# A Nanobody on the Helix and Strand of a KEOPS Complex Pcc1-like Subunit

The target is the KEOPS complex Pcc1-like subunit from an unclassified member of the Halobacteriales.

Target sequence: MMILHKTRGDQHATERTFRVRTAIRVPRNDGSELLADATRRVETTEGVDSAEVVELHGVDPGLSATTVRLEIRVDAKLEVAVLERRLADAPGVETVGNVERE

Starting nanobody, numbered sequentially along the chain: QVQLVESGGGLVQAGGSLRLSCAASRRSDLLFAMAWFRQAPGKEREFVAKINWASGRTTYGDSVKGRFTISRDNAEYLVYLQMDSLKPEDTAVYYCAAYVFVVDGGPVTKQTYWGQGTQVTVSS

Structure prediction before any mutation:
């Protein structure tokens, strides 16, 4: 028996909106671009069309980086499982949780 | 505390254009959106436009969609409102607003800061 799996959202061309809880490690600077840097790391993930911070749950300073705990709205033409895997692999993304389709 | 200064208001004929500016006089790395609101005499404050600071995503009130454009300059902490095809009913005081997360040792909260406003008058 052969099992075929679709792994690409562009096969369906269906834009979807997700709510994602994530912790993102942002290198330290003068602090002027913390949310922009975190958002960019999500937005530059392959298959993500846009990202927008919805909530800030915490800011944890460290020696070389600040970890921000966020809830982000993500628009993407992806299945939830693909989005979750790609976000988890993105540079600086420490955790990915509660990826829920809206 | 973020302080906001609006400029660019004035008197303009119907059908004309104006560009409003709003400058933040103190930086905040937890700014997540900026917006324009307006208030005409005897009316409640009305949402005009919003821009999410990191993404640049914009949202408009129904009465201005297609005529007004919000934009920003991230580096200079500036937001603009380009107002085209102005009508007498656009006459109002226009307020800039900034939305900021506040982290001060307690739970994270949200705070809105307001400018003092700039008058726009559209004559027929």
């Amino acid at each position: 028996m052969m099992i075929l799996h679709k792994t690409r959202g562009d096969q369906h061309a269906t834009e979807r909106t997700f709510r994602v809880r994530t912790a993102i490690r942002v290198p330290r600077n003068d602090g002027s671009e913390l949310l922009a840097d975190a958002t960019r790391r999500v937005e530059t993930t392959e298959g993500v069309d846009s990202a927008e911070v919805v909530e800030l749950h915490g800011v944890d300073p460290g020696l070389s980086a600040t970890t921000v705990r966020l809830e982000i709205r993500v628009d993407a033409k992806l299945e939830v499982a693909v989005l979750e895997r790609r976000l988890a692999d993105a540079p600086g993304v420490e955790t990915v949780g509660n990826v829920e389709r809206e | 505390q973020v302080q906001l200064v609006e400029s660019g208001g004035g008197l303009v004929q119907a059908g004309g254009s104006l560009r409003l500016s709003c400058a933040a006089s103190r930086r905040s790395d937890l700014l997540f959106a900026m917006a324009w609101f307006r208030q005409a005499p005897g009316k409640e404050r009305e949402f005009v436009a919003k821009i999410n600071w990191a993404s640049g995503r914009t949202t408009y009130g129904d009465s201005v969609k297609g005529r007004f454009t919000i934009s920003r300059d991230n580096a200079e902490y500036l937001v603009y409102l380009q107002m085209d095809s102005l009508k007498p009913e656009d006459t109002a005081v226009y307020y800039c607003a900034a939305y900021v997360f506040v982290v001060d040792g307690g739970p994270v909260t949200k705070q809105t800061y307001w400018g003092q406003g700039t008058q726009v008058t559209v004559s027929s």

Every structure and every outcome described here comes from computation; nothing has been measured in an assay, and whether any of these designs really binds is unknown.

## CDR1 and the tip of CDR3

The first variant carries R27P, at the start of the binder's CDR1. It scores level with the starting design, which remains the current lead. Neither R27 nor P27 holds a steady contact with the target, so exchanging a long, charged side chain for a compact ring probably has little to act on here.

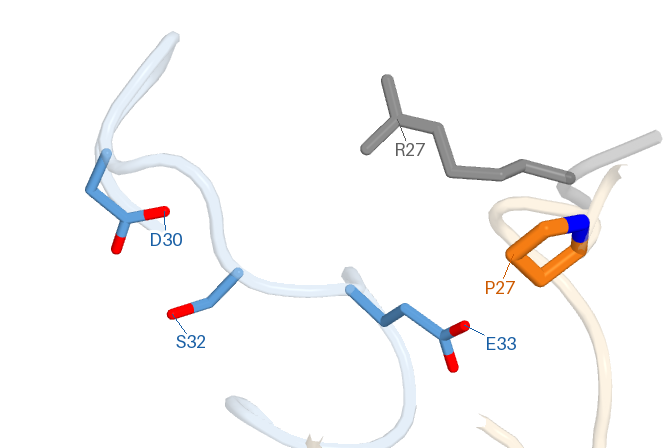
Close-up of R27P, with the old side chain in gray, the new one in orange and target residues D30, S32 and E33 in blue. In every panel, a dashed line is a polar contact in that particular model; the text counts only contacts that most of the models share.

Two positions along CDR1, D29I replaces an acidic side chain with a greasy one. By the model, this variant is neither more nor less likely to bind than the current lead, and the lead stays. D29 only grazes the target helix around S32 to L35, and I29 touches G31 and S32 just as lightly. The binder's R57 also loses its hydrogen bond to target S50, without a visible cost in the prediction.

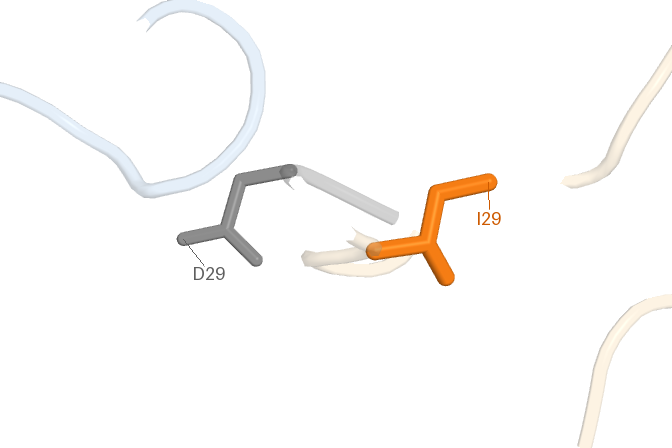
Close-up of D29I, with the old binder laid onto the new pose and no target residue close enough to be drawn.

In CDR3, V108I adds one carbon to a hydrophobic side chain. Computed binding is essentially unchanged, so V108 is kept. V108 rests against target L56, on the strand; I108 keeps that contact and extends it to H57 and G58, while the binder's L30 also comes to rest on L56. The extra contact does not translate into a better prediction, and the contacts do not say why.

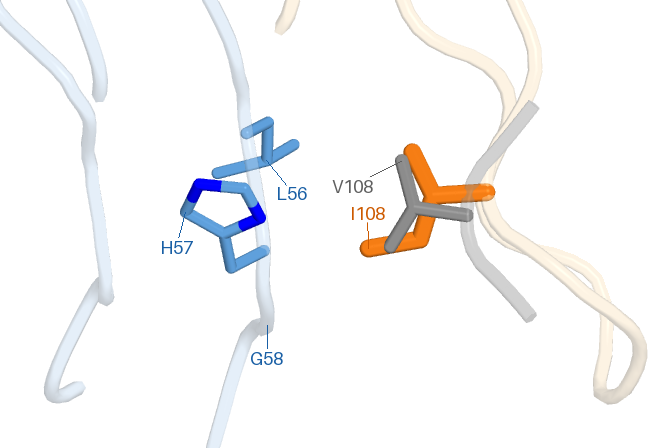
Close-up of V108I, with target residues L56, H57 and G58.

Back in CDR1, D29E lengthens the acidic side chain while keeping its charge. The variant matches the current lead, which is not replaced. E29 settles against S32 where D29 only brushed the helix, but this is a modest contact at the rim, and it appears to add little.

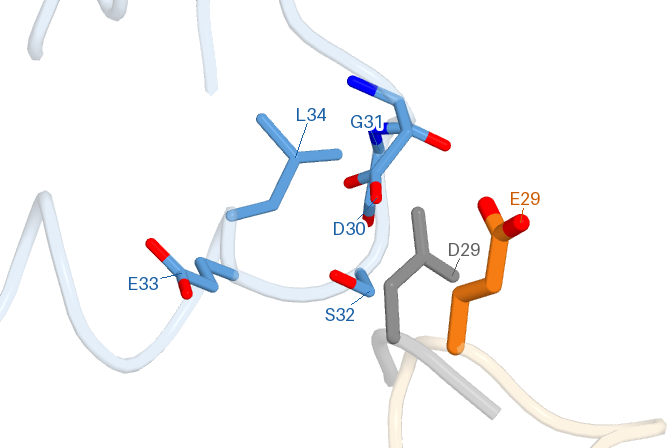
Close-up of D29E, with target residues D30, G31, S32, E33 and L34.

L30M, next door, exchanges one hydrophobic side chain for another of similar size. It is an equally good predicted binder, and L30 stays in the lead. Both L30 and M30 lie against target L35, a hydrophobic residue on the helix, which likely explains why the swap is tolerated.

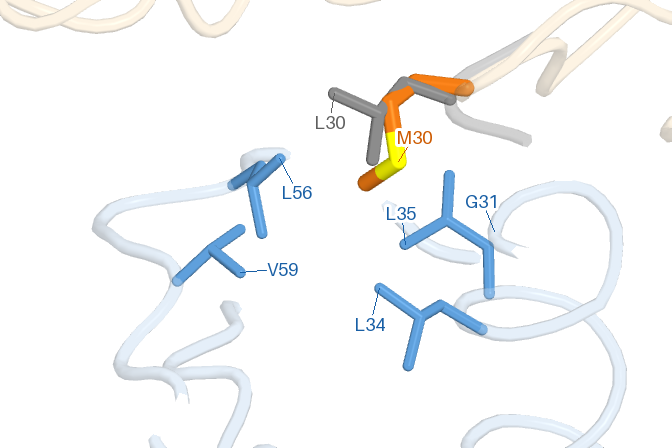
Close-up of L30M, with target residues G31, L34, L35, L56 and V59.

## CDR1 and CDR2 along the helix and strand

The next variant combines two substitutions, F32M in CDR1 and S55T in CDR2. It is predicted to bind more tightly than the starting design, and both changes carry forward into a new current lead. F32 has only a slight contact with L35, and M32 a similarly slight one with V53 and V54. S55 grazes E43, A51 and E52, whereas T55 sits against T39 on the helix. Around them, R57 gains a salt bridge with E43 and gives up its hydrogen bond to S50, and N52 and A54 each lose a packing contact. Because the two substitutions arrive together, the gain cannot be assigned to either one.

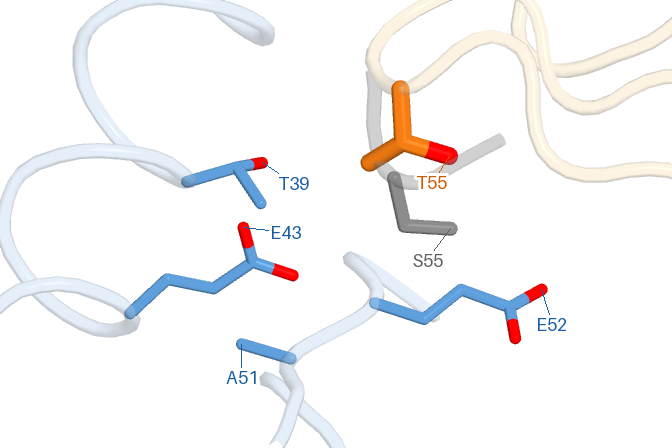
Close-up of S55T, with target residues T39, E43, A51 and E52.

N52Y puts a large aromatic side chain with a hydroxyl group in place of a small polar one in CDR2. The variant scores below the current lead, so N52 is retained. On paper the contacts improve: Y52 lies against target E52, which N52 barely meets, T55 forms a hydrogen bond to E52, and R57 packs on the same residue. The listed contacts therefore do not explain the predicted loss.

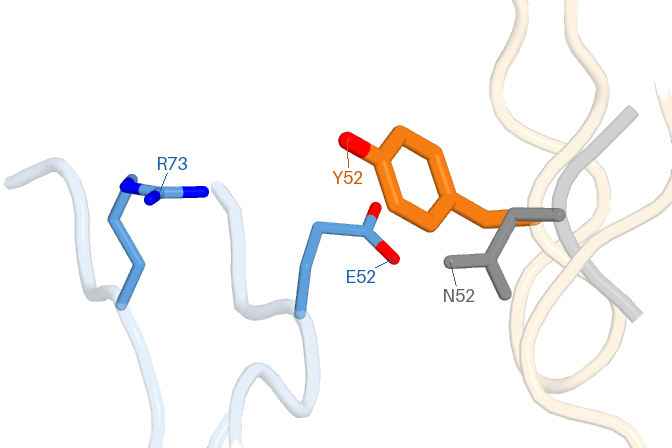
Close-up of N52Y, with target residues E52 and R73.

## CDR3 on the strand, with its CDR1 and CDR2 neighbours

K110W, in CDR3, trades a positively charged side chain for a bulky, neutral aromatic one. Computed binding falls steeply, and K110 stays. In the lead, K110 forms a salt bridge with E55 and a hydrogen bond to the backbone of V54; with W110, the model no longer settles on a reliable way for the two proteins to dock. Tryptophan cannot replace the positive charge facing E55, which is a likely part of the loss.

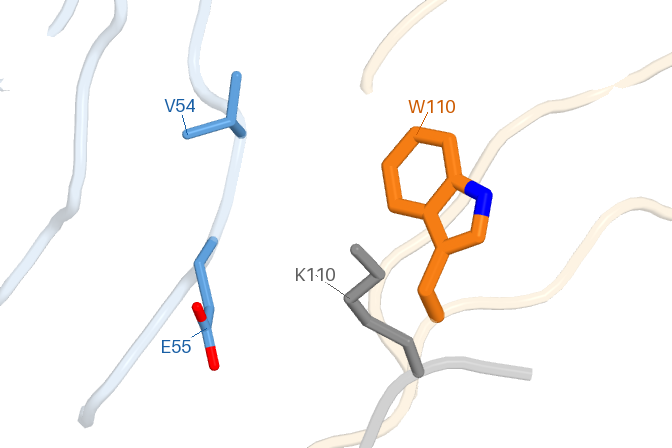
Close-up of K110W, with target residues V54 and E55.

M32Y returns an aromatic side chain to position 32 in CDR1. The prediction barely moves, and the current lead keeps M32. The light touch on V53 and V54 becomes a light touch on L35. With so little contact either way, the position seems able to accept both side chains.

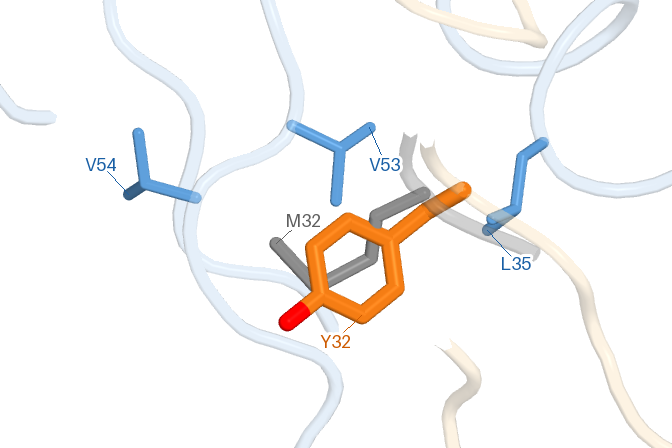
Close-up of M32Y, with target residues L35, V53 and V54.

R57S cuts a long, charged CDR2 side chain down to a small polar one. This variant is less likely to bind, by the model, and R57 remains. R57 reaches E43 on the helix with a salt bridge and the backbone of A51 with a hydrogen bond; S57 has no steady contact at all. The short, uncharged serine presumably cannot span that distance or answer the acidic E43.

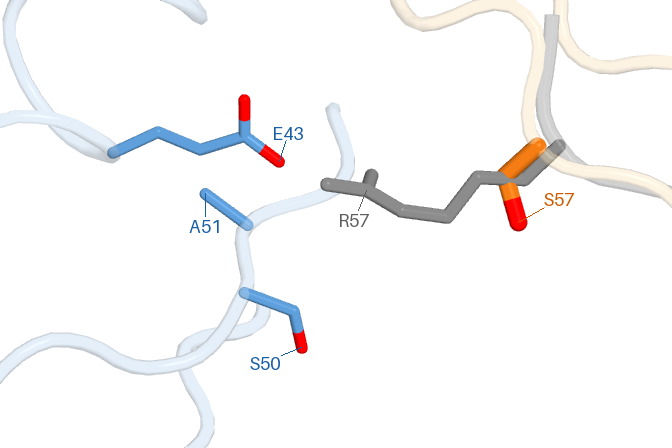
Close-up of R57S, with target residues E43, S50 and A51.

F101N places a polar amide where CDR3 has an aromatic ring. The variant is a far poorer predicted binder than the current lead, which keeps F101. That ring lies against L35, V53, E55 and L56, bridging helix and strand, and with N101 the predicted docking becomes unreliable. A small polar side chain is probably a poor partner for a surface this hydrophobic.

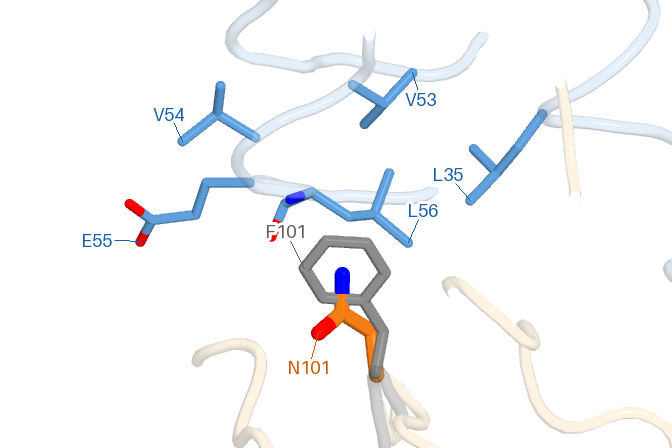
Close-up of F101N, with target residues L35, V53, V54, E55 and L56.

At the same position, F101I keeps the hydrophobic character but removes the ring. It too is predicted to bind much more weakly, and F101 stays in place. Once again the model finds no docking it can trust. Greasiness alone therefore appears insufficient at 101; the size and flat, aromatic shape of phenylalanine seem to matter as well.

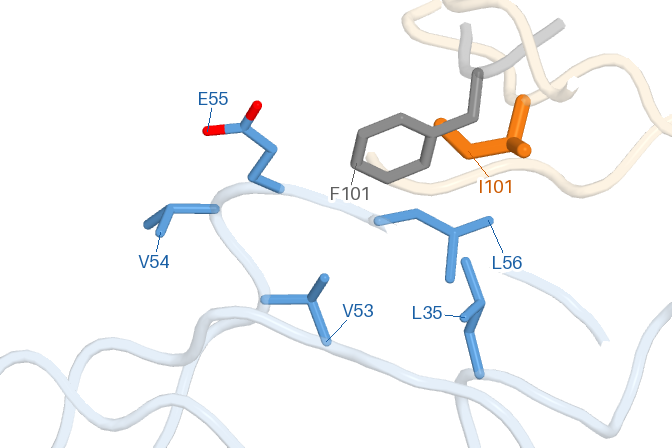
Close-up of F101I, with target residues L35, V53, V54, E55 and L56.

## CDR1 and CDR2 around the helix

D29S removes the negative charge from position 29 in CDR1. The outcome is a near tie with the current lead, which is left as it is. Neither D29 nor S29 makes a steady contact in these models, which fits the indifference.

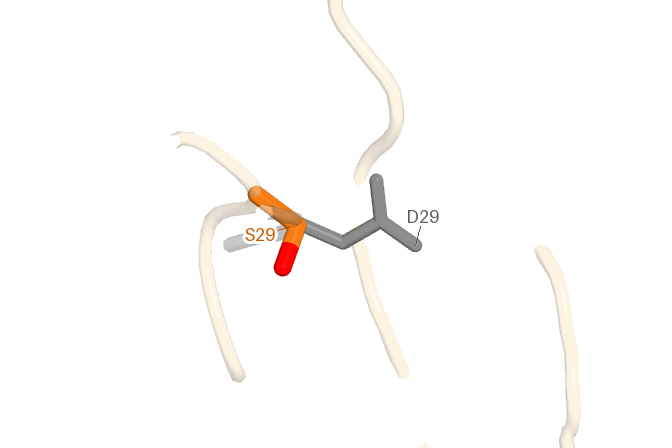
Close-up of D29S, with no target residue close enough to be drawn.

A54P, in CDR2, turns a small, flexible residue into a rigid ring. It scores above the current lead and becomes part of it. A54 and P54 both pack on L35 and A36 of the helix, so the contact list looks the same before and after. One possible reason is that proline holds the loop more firmly in shape, though the contacts cannot confirm it.

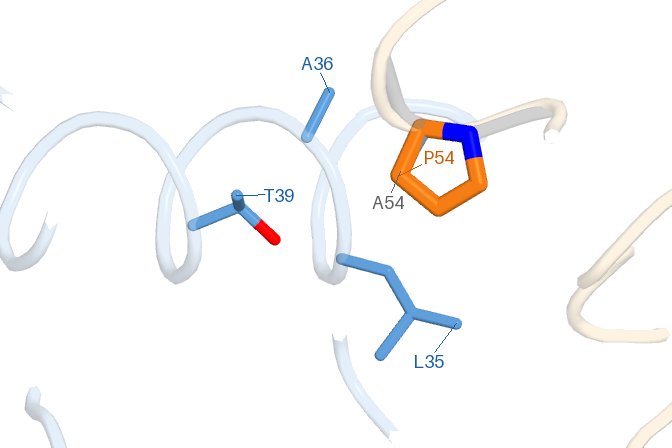
Close-up of A54P, with target residues L35, A36 and T39.

P54I then puts a branched, flexible hydrophobic side chain at that same position. Computed binding drops sharply, and P54 is kept. I54 actually touches more of the target, adding T39 and V53 to L35 and A36, so lost contact is not the explanation. The bulkier side chain may suit this closely packed spot less well than the compact ring.

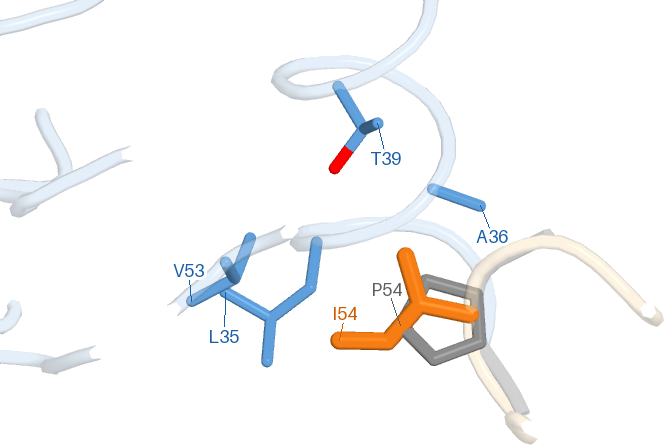
Close-up of P54I, with target residues L35, A36, T39 and V53.

L30F enlarges the hydrophobic side chain in CDR1. The variant is on a par with the current lead, and L30 is retained. Contact shifts from L35 to L34, L56 and V59, all hydrophobic, so the aromatic ring seems to find an equivalent greasy surface.

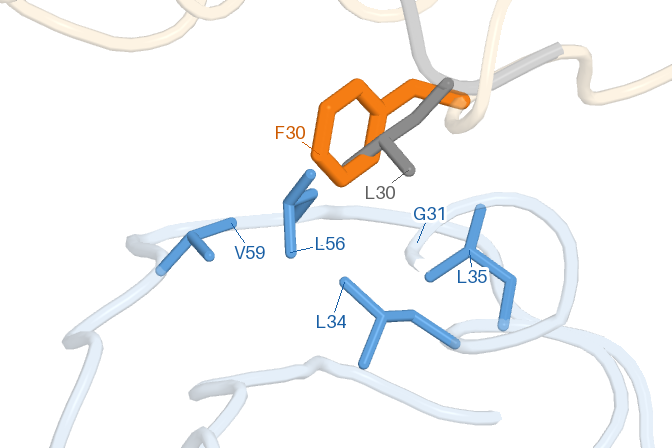
Close-up of L30F, with target residues G31, L34, L35, L56 and V59.

L30K puts a positive charge at the same place. It is much less likely to bind, by the model, and L30 stays. K30 only skims L34, L35, L56 and V59. A charged side chain is poorly matched to such hydrophobic neighbours, which likely accounts for the drop.

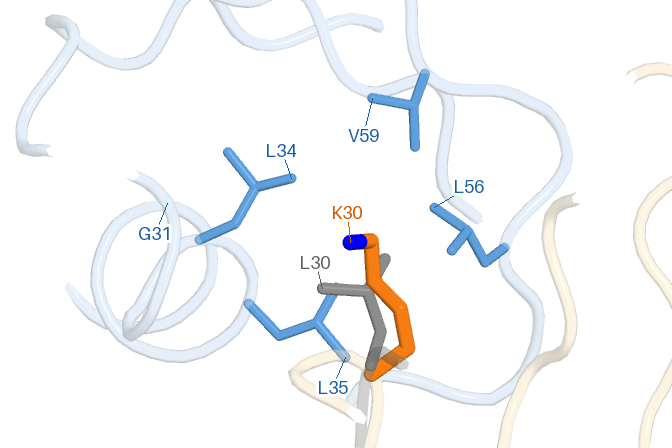
Close-up of L30K, with target residues G31, L34, L35, L56 and V59.

## CDR2 at residue 52, and CDR3 at residue 110

N52Y is now placed on a lead that carries P54. The variant is predicted to bind more tightly, and Y52 joins the current lead. N52 meets only target E52, by packing and a hydrogen bond. Y52 packs on both T39 and E52, and forms hydrogen bonds to T39 and to the backbone of V53, linking helix and strand. Nearby, the binder's K50 gains a salt bridge with E52, L30 packs on G31, and M32 packs on V54. The same substitution scored below the lead when residue 54 was alanine, the only difference between the two backgrounds, so its predicted benefit appears to depend on P54.

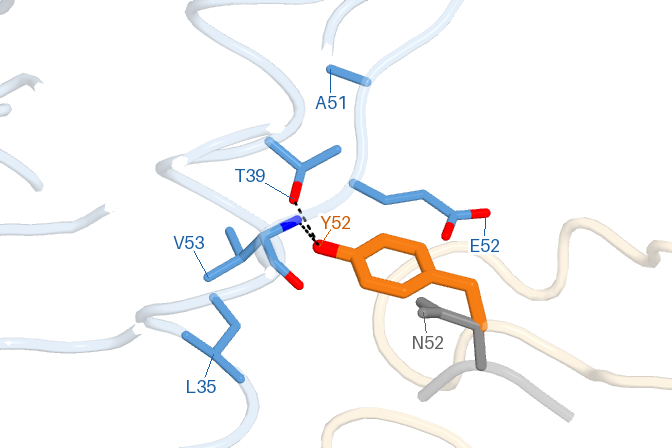
Close-up of N52Y, with target residues L35, T39, A51, E52 and V53.

The last variant joins Y52I in CDR2 to K110R in CDR3. It scores far below the current lead, and neither substitution is kept. I52 retains packing on E52 but loses T39 and both hydrogen bonds, which isoleucine's side chain cannot form. The contacts of K50 with E52, L30 with G31 and M32 with V54 vanish too. R110 preserves the salt bridge with E55 and the hydrogen bond to the backbone of V54. The lost contacts point towards position 52, but no variant separates the two changes.

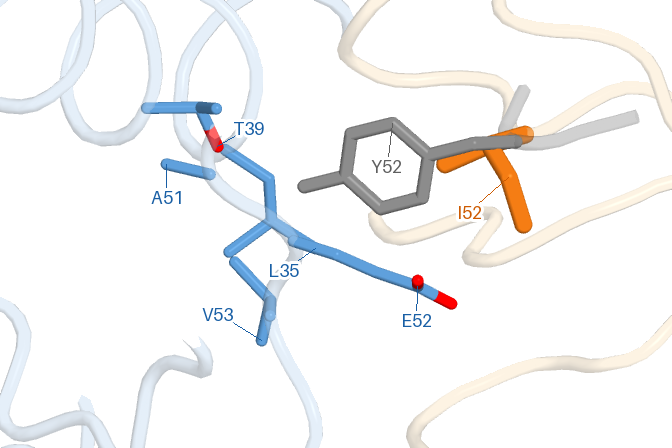
Close-up of Y52I, with target residues L35, T39, A51, E52 and V53.

## The complete interface

The best design overall is therefore the starting nanobody with F32M, N52Y, A54P and S55T, and it is a far better predicted binder than the start.

Best design: QVQLVESGGGLVQAGGSLRLSCAASRRSDLLMAMAWFRQAPGKEREFVAKIYWPTGRTTYGDSVKGRFTISRDNAEYLVYLQMDSLKPEDTAVYYCAAYVFVVDGGPVTKQTYWGQGTQVTVSS

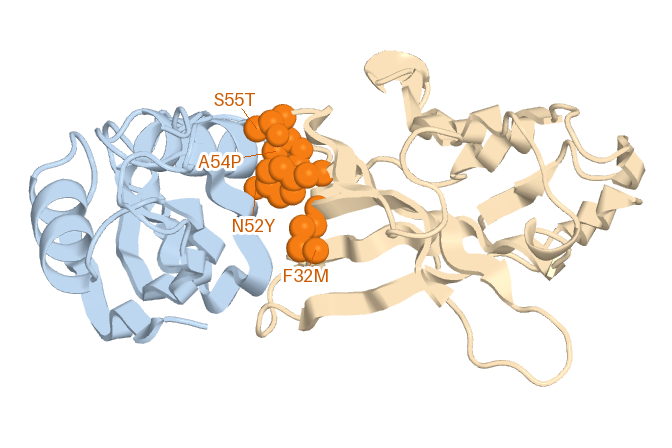
The whole final complex, with the target in pale blue, the binder in pale orange and the side chains that differ from the start as orange spheres.

## What this target wants from a binder

The predictions favor a binder that spans the helix from G31 to E43 and the strand from S50 to V59, meeting their hydrophobic residues with greasy side chains and their acidic ones with positive charge.

Position 101 carries much of the interface and calls for phenylalanine: both a polar and a smaller aliphatic replacement are heavily penalized. Position 30 needs a hydrophobic side chain, but leucine, methionine and phenylalanine serve about equally; a lysine there is best avoided. At 108, valine and isoleucine are interchangeable.

Positive charge is favored at 57, where arginine reaches E43 and serine does not, and at 110, where lysine pairs with E55 and tryptophan fails badly. Arginine at 110 keeps the same contacts, but it was seen only alongside Y52I, so its own effect remains open.

In CDR2, proline is favored at 54 over both alanine and isoleucine, and more contact there does not mean a better prediction. Tyrosine at 52 is favored only once that proline is present, a reminder that a substitution rejected in one background can merit another look in the next. Threonine at 55 and methionine at 32 arrived together, so their separate worth is unknown, although tyrosine does as well as methionine at 32.

Positions 27 and 29, at the rim, tolerate every change seen here and offer little leverage. The predictions favor spending effort instead on the hydrophobic centre, the charged pairs around it and the shape of CDR2.